# Shaping a minibinder for a bacterial HIT domain protein

The target is a bacterial HIT domain-containing protein: MNSDFYCDSILSGRVPFVTIAESSGVLAFEHTQPTWEIHIVVIPKQHVRQLIEVQDAALFGEIFTLMSGIIMDRGFAETNYKIITNGGSYQSTQHLHFHLVSGKPLDPGNPAQSGEMMV

The starting binder has 90 residues: MARRRLSPEKLRLLREMARVLEEIERSAPPGSEDLREDAEYVMSYYRRRGALSLAEIAAAPAETPEEREVKERILAVYRRLARRGAHKFQ

Here is the predicted structure of the unmutated complex.
């Protein structure tokens, strides 16, 4: 089943999560198995599976505005950050998501077979 | 070396985790196939907040009735969730 964990469990409220930031159409929350010291997941609230399926460019504006706000508020512009979105075979959860990460990598020696390694 | 008892904070976190897992079980739509994923996510969430992992819970000594109750409760609900919604590799 190609279930959408973000819709079914996060956005529904079925599982707990730590909110980092939120706008009307976008949620940013803390990753529970981070691969960097700071690892934030950023998702549209509507079900959009892939980057290429976005029909309204305003959604991209909202996503990147929220991430820019986090970067400024948390001081990552003074240190470091990456923004990553995985597509195609690299995407494990079929709901568009971005990883906003900062600090050092946490798991340098065990690339585990799970999708939790920046997939 | 003295055995380590679970702190009141860890017991509270583990009880909260058990309640969340039980609510997932209670509220799940019939035929849900993602219950294992939800359970593992919830355990990761609480581990990050200072609780124990599933393996650590299974291995922890349970010296008081409270510790035994919490350990048994979590292991039982996890097994039920893993059986109901997850298709393990054959």
């Amino acid at each position: 089943m190609n279930s959408d964990f973000y819709c079914d469990s996060i956005l529904s409220g079925r599982v707990p999560f730590v909110t980092i930031a939120e706008s009307s159409g976008v949620l940013a929350f803390e990753h529970t198995q981070p691969t960097w010291e700071i690892h934030i997941v950023v998702i549209p609230k509507q079900h959009v599976r892939q980057l290429i399926e976005v029909q309204d460019a305003a959604l991209f504006g909202e996503i990147f505005t929220l991430m820019s706000g986090i970067i400024m508020d948390r001081g990552f512009a003074e240190t470091n950050y990456k923004i990553i979105t995985n597509g195609g075979s690299y995407q494990s959860t079929q709901h568009l998501h971005f990883h906003l990460v900062s600090g050092k990598p946490l798991d340098p020696g065990n690339p585990a077979q799970s999708g939790e390694m920046m997939v | 070396m003295a055995r380590r008892r679970l702190s009141p904070e860890k017991l509270r976190l583990l009880r909260e985790m058990a309640r969340v897992l039980e609510e997932i079980e209670r509220s799940a739509p019939p035929g849900s196939e993602d219950l294992r994923e939800d359970a593992e996510y919830v355990m990761s969430y609480y581990r990050r907040r200072g609780a124990l992992s599933l393996a650590e819970i299974a291995a922890a000594p349970a010296e008081t009735p409270e510790e035994r109750e919490v350990k048994e409760r979590i292991l039982a609900v996890y097994r039920r969730l893993a059986r109901r919604g997850a298709h393990k590799f054959q």

The site centres on a target loop running from Arg14 to Val18. Beside it are helical residues Phe5, Ser9 and Ile10, and a strand leading into a loop, Phe29 to Pro34. The binder lays its helix 2 across this surface, with a little help from helix 1.

All structures and binding effects here are computed, not measured. Each mutant is built on the best design so far, the template. Changes are always in the binder, and they come in pairs, so neither alone can take the credit or blame.

## Polar contacts and the rim

Problem: What happens on changing Ile24 to Leu in helix 1 and Glu37 to Ala in helix 2?

Solution: Predicted affinity decreases sharply. In the template, Ile24 rests against the target's Arg14 and Glu37 against its Phe5. Leucine branches differently and alanine has little reach, so either contact might suffer, but the mutant cannot be placed reliably enough to tell.

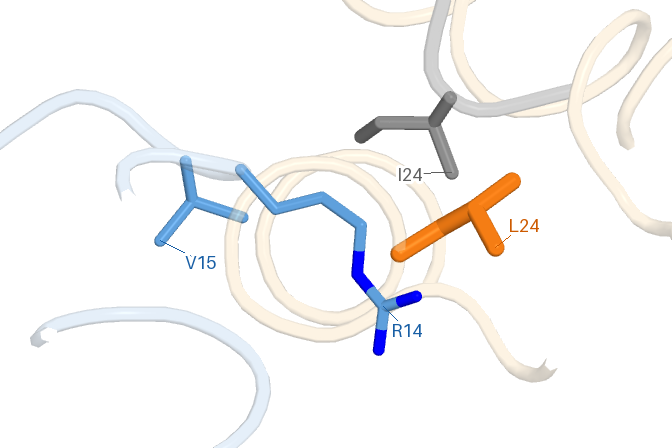
Ile24 to Leu, laid onto the template's pose near target Arg14 and Val15, with the old side chain gray, the new one orange and target residues blue. Throughout, dashed lines are the polar contacts of just the one model drawn; the discussion ignores those that don't recur across predictions.

Problem: How about Asp38 to Arg with Ser44 to Asp, both in helix 2?

Solution: The predicted effect is strongly negative. Asp38 forms a salt bridge with target Arg14, hydrogen-bonds to Ser9 and touches Val15. Arginine gives these up for the target's Asp8 and Phe5, and the binder shifts. Asp44 keeps serine's hydrogen bond to target Gln33. Reversing the charge opposite Arg14 is the likelier problem, even though binder Glu23 now pairs with that arginine.

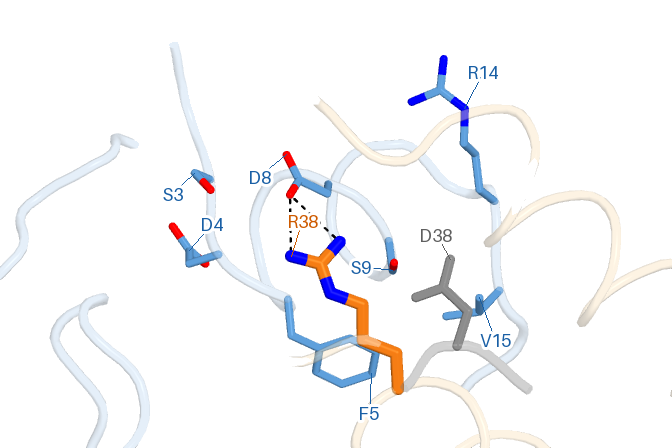
Asp38 to Arg, with target Phe5, Asp8, Ser9 and Arg14.

Problem: What do two aromatic changes do, Val20 to Phe in helix 1 and Arg48 to Tyr in helix 2?

Solution: They are predicted to weaken binding. Val20 only grazes target Pro16, whereas phenylalanine lies along Arg14, Val15 and Pro16. Tyr48 stays against target Thr32 and Pro34, trading a salt bridge to Glu30 for a hydrogen bond. The interface gains contacts, so the decline has no obvious explanation.

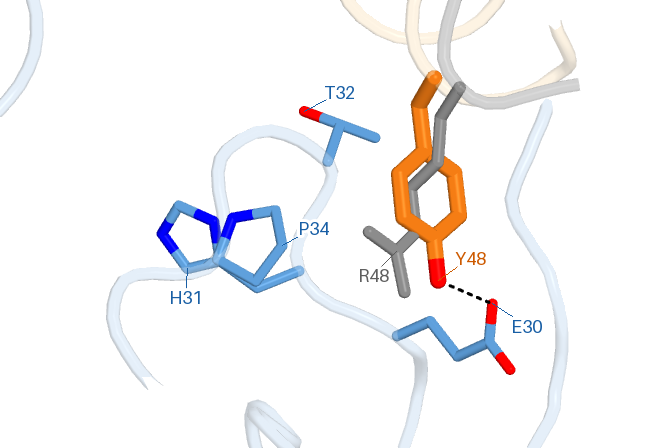
Arg48 to Tyr, with target Glu30, Thr32 and Pro34.

Problem: Where does Asp34 to Glu, in the loop before helix 2, lead when paired with Arg49 to Gln in that helix?

Solution: Predicted affinity decreases greatly, and no dependable binding arrangement emerges. Asp34 has no lasting contact with the target, and Arg49 only brushes its Val18. These contacts cannot account for so large a loss.

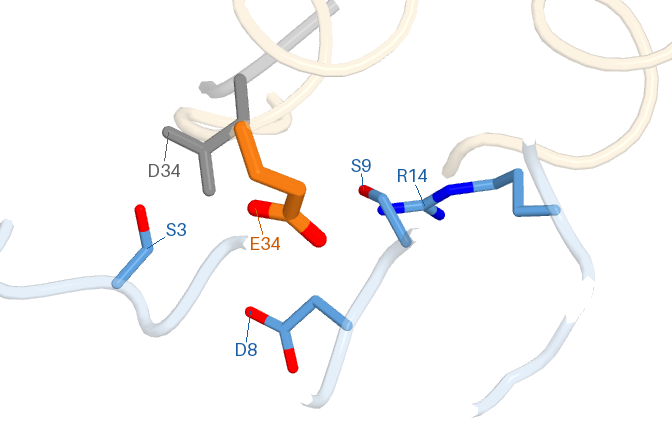
Asp34 to Glu, laid onto the template's pose near target Asp8, Ser9 and Arg14.

## Helix 2 and its neighbours

Problem: What follows from Glu37 to Gln and Tyr41 to Trp, a helical turn apart?

Solution: The predicted effect is positive, and this mutant becomes the template. Gln37 keeps the contact with target Phe5 while shedding a charge. Trp41 retains tyrosine's contacts with target Phe5, Ile10, Val15 and Thr32, and its hydrogen bond to the Pro16 backbone. It also reaches Phe29 and His31 and adds a backbone hydrogen bond with Thr32. The larger ring probably fills this mostly hydrophobic patch better while still offering a hydrogen-bond donor.

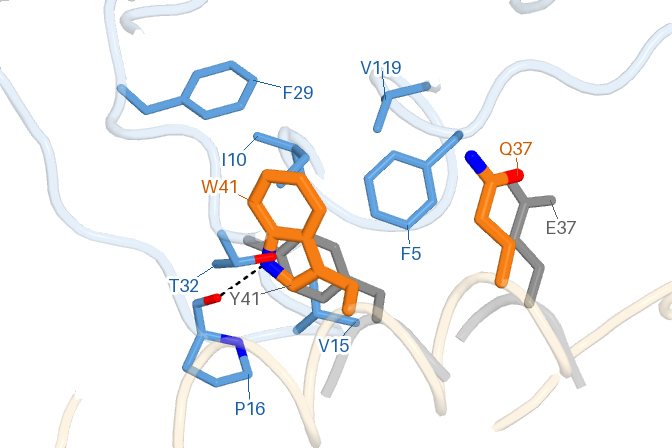
Tyr41 to Trp and Glu37 to Gln, with target Phe5, Ile10, Val15, Pro16, Phe29 and Thr32.

Problem: How does helix 1 respond to Val20 to Trp and Ser27 to Trp?

Solution: The pair is predicted to weaken binding severely. Val20 and Ser27 sit at the fringe, just reaching target Pro16 and Arg14 respectively. Two bulky rings may crowd that edge, though the mutant's placement is too uncertain to show it.

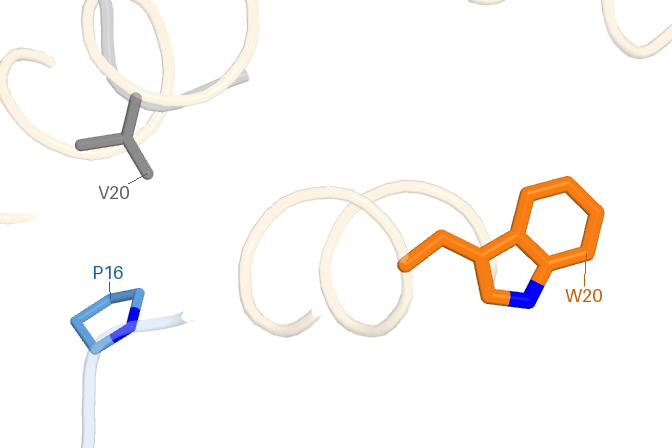
Val20 to Trp, laid onto the template's pose near target Pro16.

Problem: What about Glu33 to Lys in the loop and Tyr46 to Asp in helix 2?

Solution: Predicted affinity decreases. Binder position 33 makes no steady contact with either side chain. Asp46 loses tyrosine's light touch on target Pro16, and Trp41 loses its backbone hydrogen bond with target Thr32. Replacing a ring with a charge may unsettle how the helix sits.

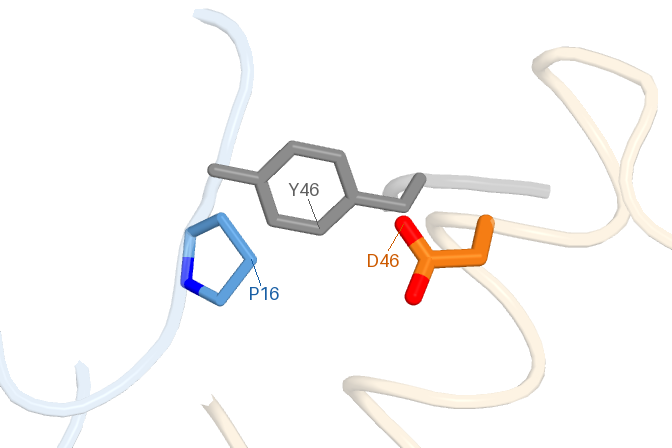
Tyr46 to Asp, with target Pro16.

Problem: What comes of Val42 to Lys and Arg49 to Glu, both in helix 2?

Solution: The predicted effect is very negative. The binder adopts a different pose: Lys42 abandons valine's partner, target Val15, to touch Phe5 and hydrogen-bond to Thr93. Glu49 lies on target Pro16, where arginine skimmed Val18. A long, charged side chain probably suits the Val15 contact poorly.

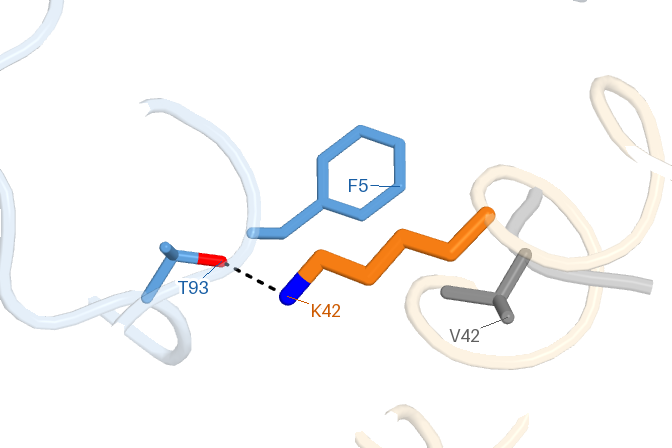
Val42 to Lys, with the old binder laid onto the new pose near target Phe5 and Thr93.

Problem: And two leucines in helix 2, Gln37 to Leu and Val42 to Leu?

Solution: Predicted affinity decreases steeply. Leu37 still meets target Phe5, but Leu42 touches Pro16 in place of Val15, and the binder slides. Together with the lysine mutant, this suggests that position 42 needs a compact side chain as well as a nonpolar one.

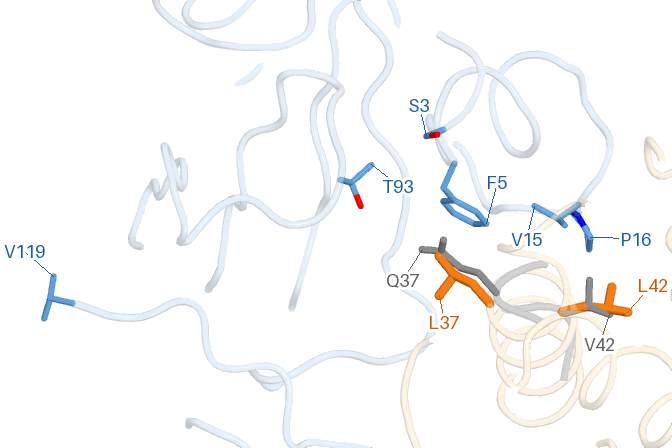
Gln37 to Leu and Val42 to Leu, with target Phe5, Val15 and Pro16.

## Along the target's Phe5 and Pro16

Problem: What is the effect of Gln37 to Ile and Arg48 to Ser in helix 2?

Solution: Predicted affinity is about unchanged, so the template stays. Ser48 loses arginine's hold on the target, including the Glu30 salt bridge. In a shifted pose, Ile37 keeps target Phe5 and adds Met117, while binder Asp38 also meets Phe5. These gains may offset the loss, or the salt bridge may matter little.

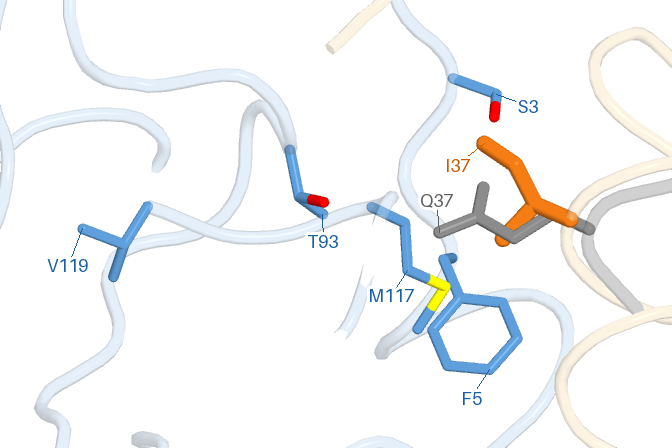
Gln37 to Ile, with target Phe5 and Met117.

Problem: How do Ile24 to Gln in helix 1 and Tyr45 to Trp in helix 2 fare?

Solution: They are predicted to weaken binding greatly. Gln24 only skims target Arg14 and Val15, where isoleucine sat firmly against Arg14. Trp45 keeps target Pro16 and Thr32 but loses Phe17. The wider ring may fit less well, and the polar glutamine may be a poor partner for the hydrocarbon stem of Arg14.

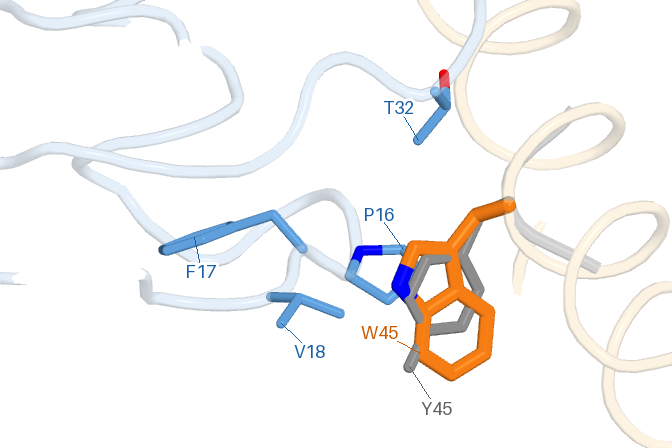
Tyr45 to Trp, with target Pro16, Phe17 and Thr32.

Problem: What if Ile24 to Thr in helix 1 joins Trp41 to Gln in helix 2?

Solution: The predicted effect is heavily negative, and the mutant finds no convincing pose. Glutamine presumably cannot replace the broad ring spanning target Phe5, Ile10, Val15 and Phe29. Threonine keeps isoleucine's branching but offers target Arg14 less nonpolar surface.

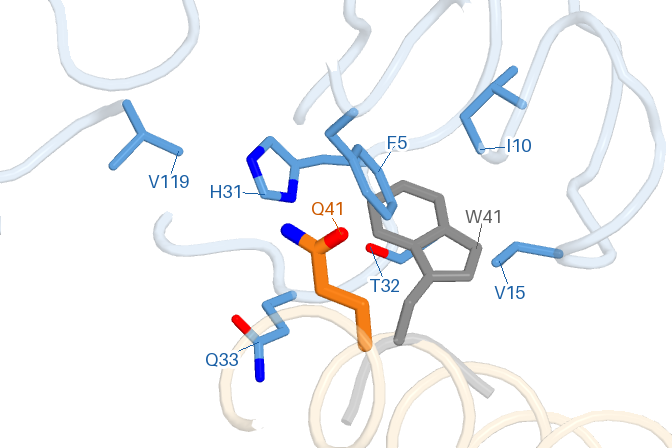
Trp41 to Gln, with target Phe5, Ile10, Val15, His31 and Thr32.

## The binder's loop and the target's Thr32 edge

Problem: What results from Val20 to Leu in helix 1 and Glu40 to Phe in helix 2?

Solution: Predicted affinity decreases. Both changes firm up glancing contacts, Leu20 with target Pro16 and Phe40 with target Gln33. However, the binder shifts and Trp41 loses its backbone hydrogen bond with target Thr32. Bulk at the rim may come at the centre's expense.

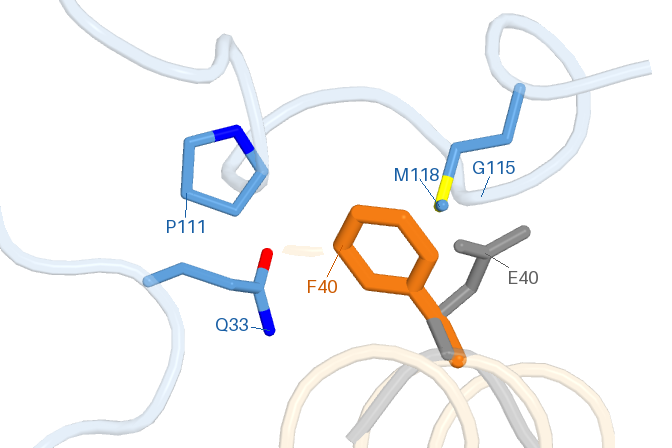
Glu40 to Phe, with target Gln33, Pro111 and Met118.

Problem: What about two changes in the binder's loop, Glu33 to Ser and Leu35 to Gln?

Solution: The predicted effect is roughly neutral, and neither change is kept. Binder position 33 remains free of steady contacts, and Gln35 gives up only leucine's faint touch on target Arg14. Little at the interface seems to depend on them.

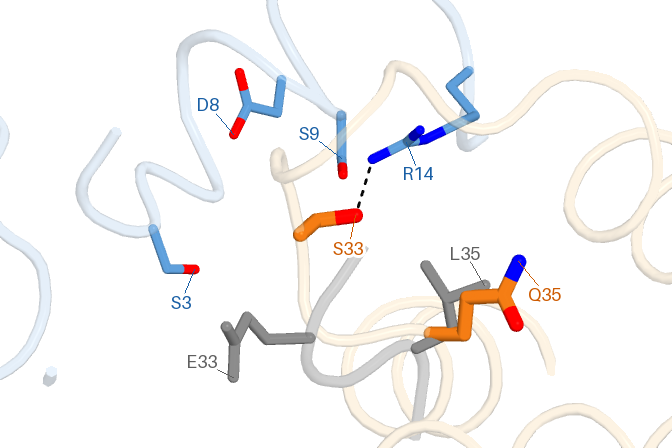
Glu33 to Ser and Leu35 to Gln, with the old binder laid onto the new pose near target Ser9 and Arg14.

Problem: How does Glu33 to Gln in the loop combine with Ser44 to Pro in helix 2?

Solution: Predicted affinity hardly moves, and the template stands. Binder position 33 again has no steady partner. Proline often disrupts helices, yet here it lies against target Thr32 and Gln33 as serine does. The backbone of binder Glu40 gains a hydrogen bond to target Gln33. Binder Ile24 swaps its packing on target Arg14 for a backbone hydrogen bond, and binder Ser27 bonds to that arginine too.

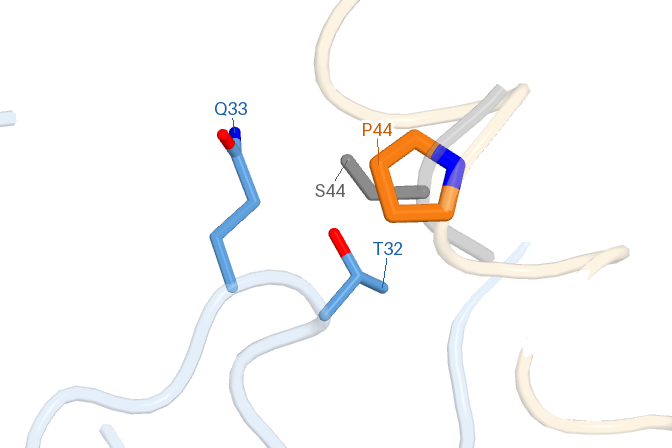
Ser44 to Pro, with target Thr32 and Gln33.

Problem: What do the adjacent changes Ser44 to Gly and Tyr45 to Phe bring to helix 2?

Solution: They are predicted to strengthen binding, and both are carried forward. Phe45 keeps tyrosine's contacts with target Pro16, Phe17 and Thr32. Gly44 lets go of target Gln33 and only grazes Thr32, while binder Arg48 leaves target Pro34. The contacts alone do not explain the gain, but dropping the hydroxyl at 45 may suit its largely nonpolar surroundings.

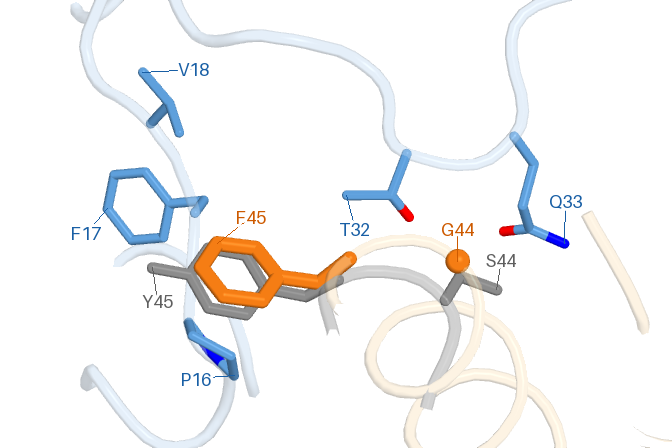
Tyr45 to Phe and Ser44 to Gly, with target Pro16, Phe17, Thr32 and Gln33.

## What this target wants

The best design carries Glu37 to Gln, Tyr41 to Trp, Ser44 to Gly and Tyr45 to Phe. Its interface is modelled with confidence, and its predicted binding is far stronger than the starting binder's.

Its sequence is: MARRRLSPEKLRLLREMARVLEEIERSAPPGSEDLRQDAEWVMGFYRRRGALSLAEIAAAPAETPEEREVKERILAVYRRLARRGAHKFQ

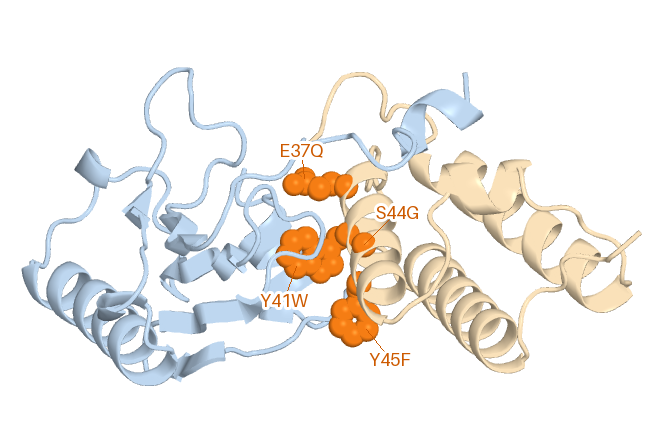
The final complex, with the target pale blue, the binder pale orange and side chains that differ from the start as orange spheres.

With the caution that no change is tested alone, the predictions favor an interface carried by binder helix 2. Position 41 wants a large aromatic that can donate a hydrogen bond, with tryptophan spanning the target's Phe5, Ile10, Val15 and Phe29. Position 45 favors a single ring against target Pro16 and Phe17, and position 42 a compact valine on Val15. Aspartate at 38 and isoleucine at 24 are worth keeping opposite target Arg14.

Elsewhere there is more freedom. Glutamine or isoleucine can face target Phe5 from position 37, and position 44 accepts glycine, serine or proline. Arg48 pairs with target Glu30 but appears replaceable.

The predictions argue against a positive charge at 38, longer side chains at 42, losing the ring at 41 or widening it at 45, and added bulk at 20. Every mutant that replaces Ile24 or Arg49 also fares much worse, so both are best left alone, even though Arg49 hardly reaches the target.